# Substitutions in a minibinder against a Gluconacetobacter DUF1272 protein

An arginine in a loop near the target's C terminus marks the binding site, offering a positive charge, a long side chain to pack against and a backbone available for hydrogen bonds. The target is a DUF1272 domain-containing protein from Gluconacetobacter, and the binder is a 65-residue miniprotein. All structures and outcomes here are computed predictions, with no affinity measurements behind them.

Target sequence: MLEMRPNCECCDRDLPPSDMGALICSFECTFCVSCAENRLGGRCPNCGGNLVARPTRADHFLEKSPASTTRVLKPEGCAPSFG

Starting binder: PKWKLKLYESENGKYARVYYKGKKSYLLFYDKNGKPKIMKMANSDAPPLSEEEKRAIFAEWKALQ

This is the structural model for those sequences.
């Protein structure tokens, strides 16, 4: 089952299932559109695969198969931008 | 203090958000070597932190753990 993760690994932006600004790789690592474009060049820093728009899950199915609450934050994989 | 911290757990370690004047402003996290880091959150309009402010924020974060 596709894992819907709660946040951008780069910047910690919350990405609830309804947010259209989430992108994923084939292993379901999750990034916001801003980080994917500005830091990652459209590539997953974990696997090297491309990033695509995360599909939505209908509300009925979210009740039975809820989104993950497990957060991942790995800003260092997303380009040098901090001190 | 000018800021408040909210603590979070990631699969790969603890981190925190810094709320400056009530707004999400910075992230506190540990790098791959375990060194504490701070970075400005996307779309934050918070001013740059002084070195004194960074030290105080890191000290508060360490004390809360």
């Amino acid at each position: 089952m596709l894992e819907m993760r709660p946040n951008c690994e780069c910047c910690d932006r919350d990405l609830p299932p309804s947010d259209m600004g989430a992108l994923i790789c084939s292993f379901e690592c999750t990034f916001c559109v801003s980080c994917a474009e500005n830091r990652l060049g459209g590539r997953c820093p974990n696997c090297g695969g491309n990033l695509v728009a995360r599909p939505t899950r209908a509300d009925h199915f979210l009740e039975k198969s809820p989104a993950s609450t497990t957060r991942v934050l790995k800003p260092e994989g997303c380009a040098p931008s901090f001190g | 203090p000018k800021w408040k911290l909210k603590l979070y757990e990631s699969e790969n370690g603890k981190y925190a958000r810094v709320y400056y004047k009530g707004k999400k402003s910075y992230l506190l996290f540990y790098d791959k070597n375990g060194k504490p880091k701070i970075m400005k959150m996307a779309n934050s309009d918070a001013p740059p932190l002084s070195e004194e402010e960074k030290r105080a924020i890191f000290a508060e974060w360490k004390a809360l753990q």

The binder's four strands and a connecting loop face two main stretches of the target. One runs from Cys10 to Asp14 and is acidic, and the other runs from Thr70 through that arginine, Arg71, to a helix beginning with Pro75 and Glu76. Each step is compared with the template, the best design so far, and its substitutions carry forward only if they improve on it.

## Step 1: E11P

E11P is computed to be unfavorable. Binder loop residue Glu11 lies against target Thr70 and Val72 and forms a backbone hydrogen bond with Arg71. The variant has no reliable pose, perhaps because proline lacks an amide hydrogen and restricts the loop's shape.

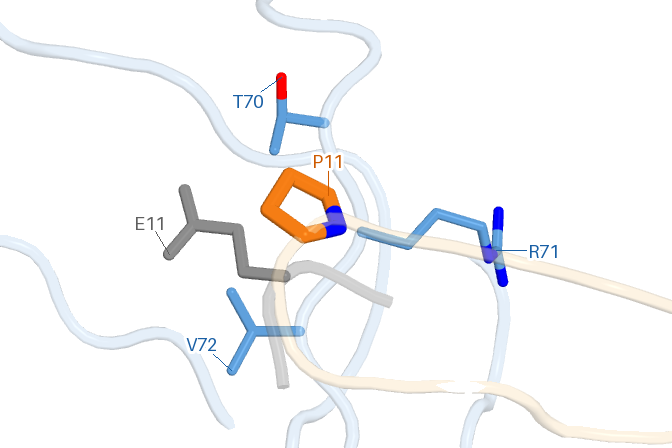
E11P overlaid on the template pose near target Thr70, Arg71 and Val72, with the old side chain gray, the new one orange and target residues blue. Dashes in these pictures mark polar contacts in a single prediction; some don't hold up in repeat predictions, and the text doesn't count them.

## Step 2: Y8F and M39S

Together, Y8F and M39S are predicted to destabilize the complex greatly. In the template, Tyr8 on strand 1 rests on target Arg71, and Met39 on strand 4 meets target Pro75. The variant cannot be placed confidently, and either the missing hydroxyl or the lost nonpolar bulk could be responsible.

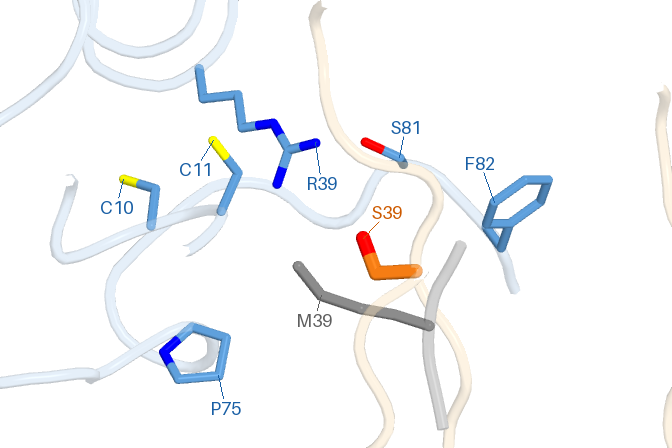
M39S with target Cys11, Pro75 and Phe82.

## Step 3: S10E and L27I

The pair S10E and L27I is computed to be unfavorable. Binder Ser10 hydrogen-bonds to the target backbone at Arg71 and Leu73, while Leu27 on strand 3 covers target Cys11, Asp12 and Leu73. The new contacts are uncertain. A longer, charged glutamate or a β-branched isoleucine might fit poorly.

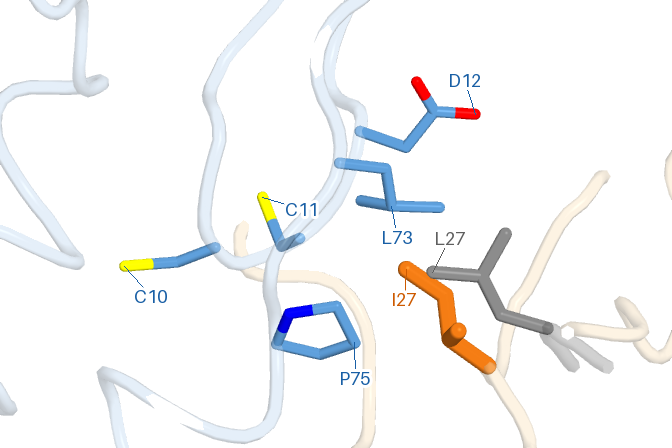
L27I with target Cys11, Asp12 and Leu73.

## Step 4: R17N

A large destabilization is predicted for R17N. Binder Arg17, on strand 2, forms salt bridges with target Asp12 and Asp14 and hydrogen-bonds to the Asp12 backbone. Short, neutral asparagine yields no dependable pose, suggesting that these bonds outweigh any repulsion from nearby target Arg71.

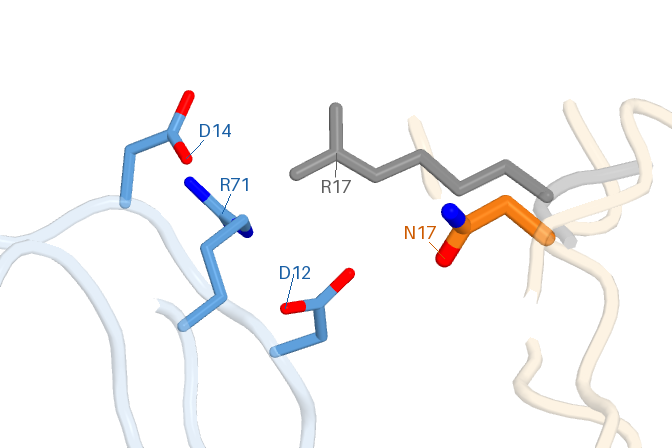
R17N with target Asp12, Asp14 and Arg71.

## Step 5: Y15S

Y15S is predicted to destabilize the complex. From strand 2, binder Tyr15 hydrogen-bonds to target Asp12 and Arg71 and packs against Asp12 and Leu73. Serine keeps a hydroxyl but probably lacks the ring's reach and surface, and the binding geometry becomes uncertain.

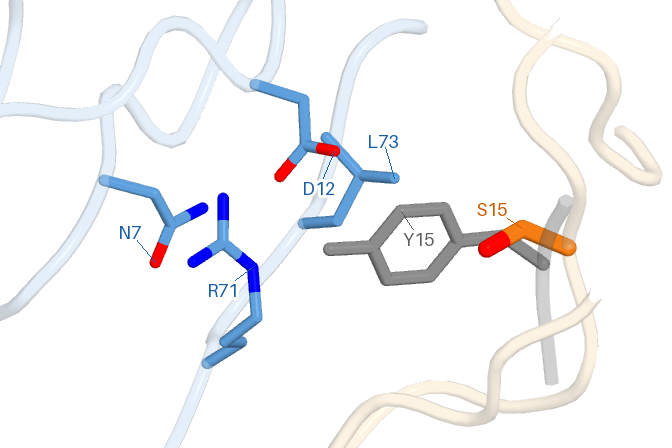
Y15S with target Asp12, Arg71 and Leu73.

## Step 6: L27F and K32E

Combining L27F with K32E is computed to be strongly unfavorable, and no clear binding mode emerges. Phenylalanine may crowd the space that binder Leu27 fills beside target Cys11 and Leu73. Binder loop residue Lys32 only grazes target Glu76, but an acid there could add repulsion.

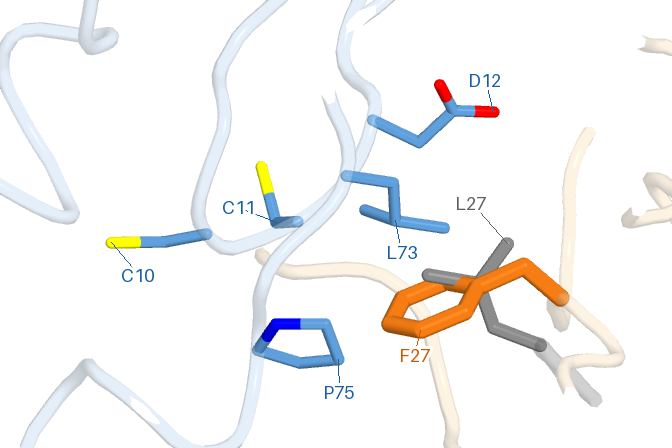
L27F with target Cys11, Asp12 and Leu73.

## Step 7: E9A

The prediction for E9A is unfavorable. Binder Glu9, on strand 1, makes only marginal contact with target Arg71, yet the alanine variant has no well-defined pose. The contacts do not explain this result.

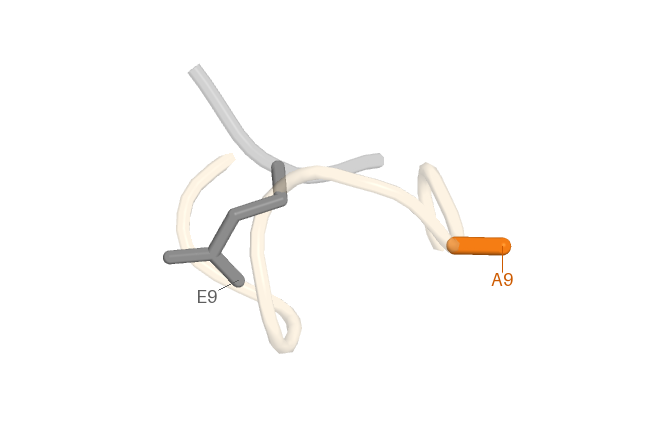
E9A overlaid on the template pose, with no target residue close enough to draw.

## Step 8: S10G and E11K

S10G with E11K is predicted to stabilize the complex, and both enter the template. Binder Gly10 gives up serine's hydrogen bonds, while Lys11 keeps the packing against target Thr70 and Val72 and the backbone bond to Arg71. Binder Asn12 trades its bond to the target Leu73 backbone for contact with Lys74. Glycine may let the loop settle differently, or lysine may better suit an acidic site, but the effects are not separated.

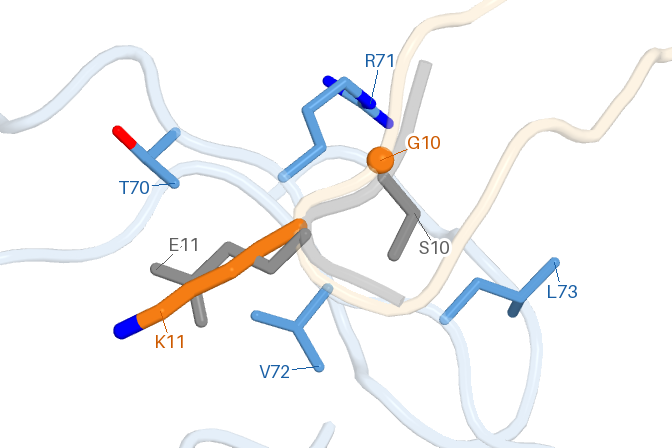
S10G and E11K with target Thr70 through Leu73.

## Step 9: L27R and F29N

L27R and F29N are jointly computed to be highly unfavorable. On binder strand 3, Leu27 meets target Cys11 and Leu73, and Phe29 lies against target Pro75 and Glu76. Two polar replacements probably remove a hydrophobic patch, although no trustworthy pose shows how.

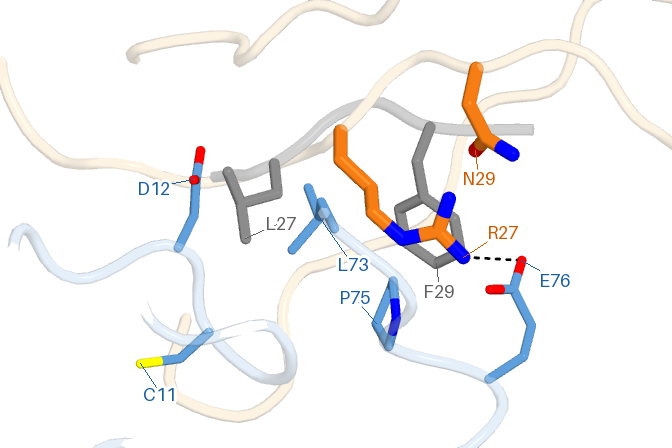
L27R and F29N with target Cys11, Leu73, Pro75 and Glu76.

## Step 10: G10D and R17N

Pairing G10D with R17N is predicted to destabilize the complex severely, leaving its arrangement unresolved. Binder Gly10 has little contact to lose, whereas Arg17 pairs with target Asp12 and Asp14. R17N alone has a large cost in step 4, so this says little about the added aspartate.

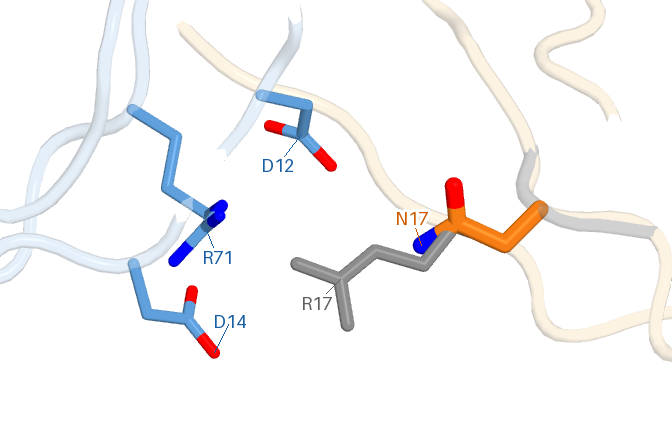
R17N overlaid on the template pose near target Asp12, Asp14 and Arg71.

## Step 11: A59E

A59E is computed to be about neutral and is not retained. Neither alanine nor glutamate at this position in the binder's helix makes persistent contact with the target, which is consistent with the result.

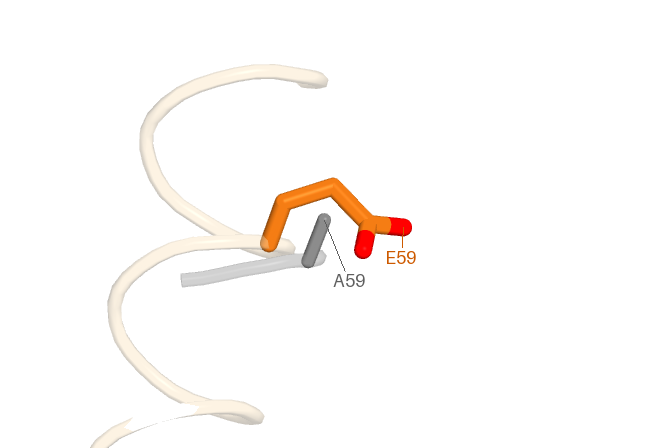
A59E, with no target residue near enough to show.

## Step 12: F29M

On its own, F29M is computed to be very unfavorable. Binder Phe29 presents a flat ring to target Pro75 and Glu76, while the methionine variant cannot be positioned reliably. Aromatic rings often stack well on proline, so shape probably matters here beyond hydrophobicity.

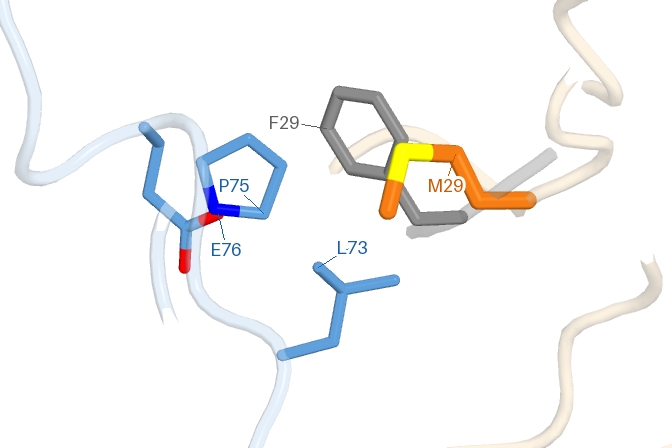
F29M with target Leu73, Pro75 and Glu76.

## Step 13: Y8H and K11A

Y8H plus K11A is predicted to destabilize the complex substantially. The smaller side chains may weaken the packing of binder Tyr8 on target Arg71 and of binder Lys11 on target Thr70 and Val72. With two substitutions and an uncertain pose, the cause remains open.

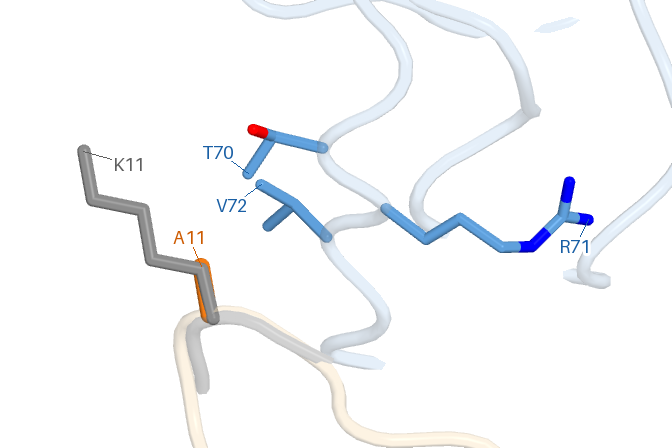
K11A with target Thr70, Arg71 and Val72.

## Step 14: F29Y and M39L

The combination of F29Y and M39L is computed to be favorable and carries forward. Binder Tyr29 preserves the ring's packing on target Pro75 and Glu76 and adds a hydrogen bond to Glu76. Binder Leu39 contacts target Phe82, whereas methionine meets Pro75. The new bond, the relocated nonpolar contact or both may account for the gain.

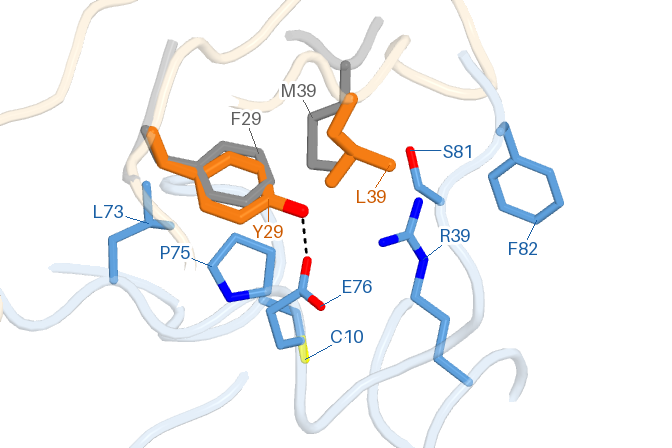
F29Y and M39L with target Pro75, Glu76 and Phe82.

## Step 15: I38M and W61F

For I38M with W61F, the prediction is a large destabilization. Binder Ile38, on strand 4, only brushes target Gly83, and neither Met38 nor either residue at helix position 61 holds a steady target contact. Binder Leu39 even gains contact with target Pro75. The interface does not explain the loss, which might arise within the binder's own fold.

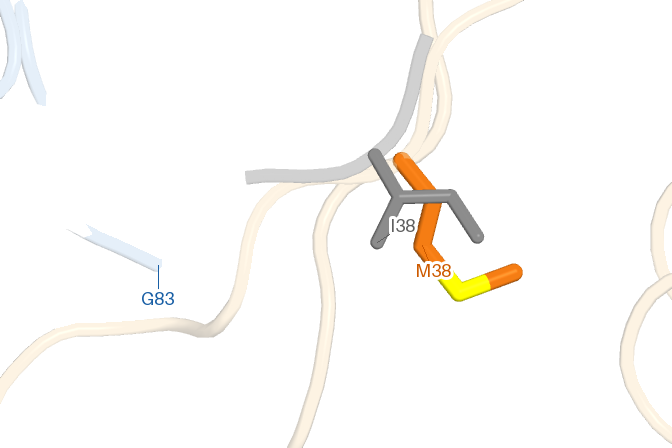
I38M with target Gly83.

## Step 16: D31S and K40E

D31S and K40E together are computed to be unfavorable. On binder strand 3, Ser31 loses most of aspartate's contact with target Glu76, and on strand 4, Glu40 loses lysine's faint contact with target Phe82 and Gly83. Binder Lys32 now engages target Glu76, and binder Tyr15 packs against target Arg71. These gains apparently fail to offset losses that include the Tyr29 hydrogen bond to target Glu76 and the Leu27 contact with target Cys11.

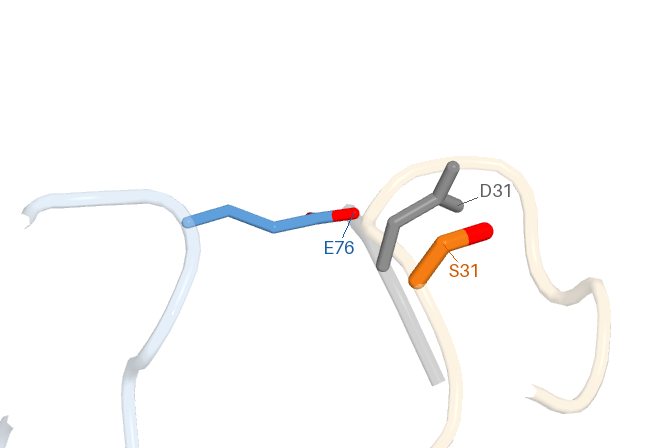
D31S with target Glu76.

## Step 17: D31L

D31L is predicted to stabilize the complex and joins the template. Like aspartate, binder Leu31 packs against target Glu76, and binder Lys37 now forms a salt bridge with that glutamate. Leucine plausibly removes charge repulsion while keeping the contact. Serine also removes the charge but keeps little contact, though K40E clouds that comparison.

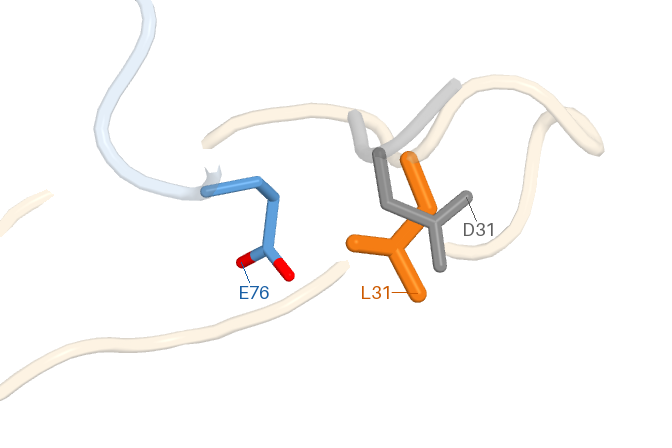
D31L with target Glu76.

## Step 18: R17W and Y29Q

R17W combined with Y29Q is computed to be strongly unfavorable, with no convincing pose. Tryptophan cannot reproduce the salt bridges from binder Arg17 to target Asp12 and Asp14, and glutamine lacks the ring that binder Tyr29 lays on target Pro75. Both losses may contribute.

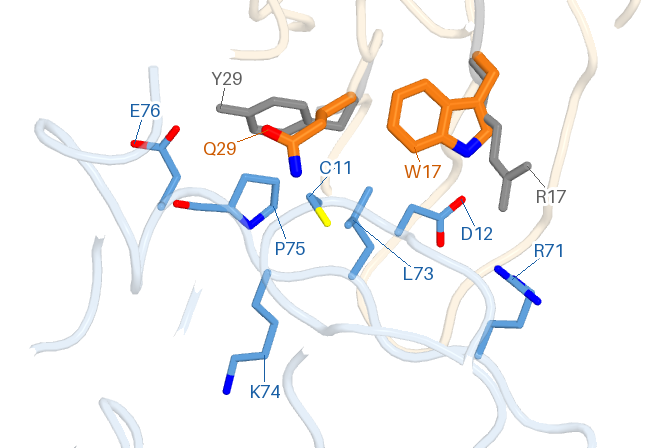
R17W and Y29Q overlaid on the template pose near target Asp12, Arg71, Pro75 and Glu76.

## The design with S10G, E11K, F29Y, D31L and M39L

The best design overall comes from step 17. Its interface is modelled with confidence, and its complex is predicted to be far more stable than the starting one.

Final binder: PKWKLKLYEGKNGKYARVYYKGKKSYLLYYLKNGKPKILKMANSDAPPLSEEEKRAIFAEWKALQ

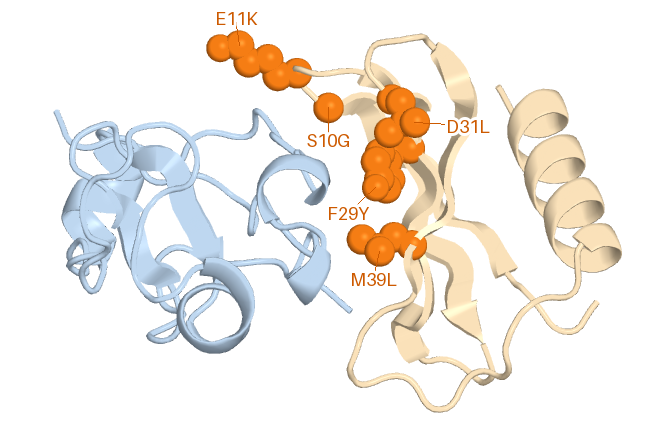
The whole final complex, with the target pale blue, the binder pale orange and side chains that differ from the start as orange spheres.

## What the predictions favor

Opposite the target's acidic loop, the predictions favor a long cation at binder position 17, reaching target Asp12 and Asp14, and a hydrogen-bonding aromatic at position 15. Along target Thr70 to Val72, they favor binder Gly10 with Lys11, keeping the backbone bond to target Arg71. Binder Tyr8 and Leu27 supply packing that appears worth preserving, although their replacements occur only in pairs.

Around target Pro75 and Glu76, the preferred binder has an aromatic ring at position 29 and an uncharged leucine at 31, with Lys37 supplying a salt bridge. The best combination modelled pairs Tyr29 with Leu39, which reaches target Phe82.

The predictions argue against proline at binder position 11, short polar residues at 15 or 17, and nonaromatic residues at 29. Substitutions with little target contact also call for caution, as E9A and the I38M and W61F pair show.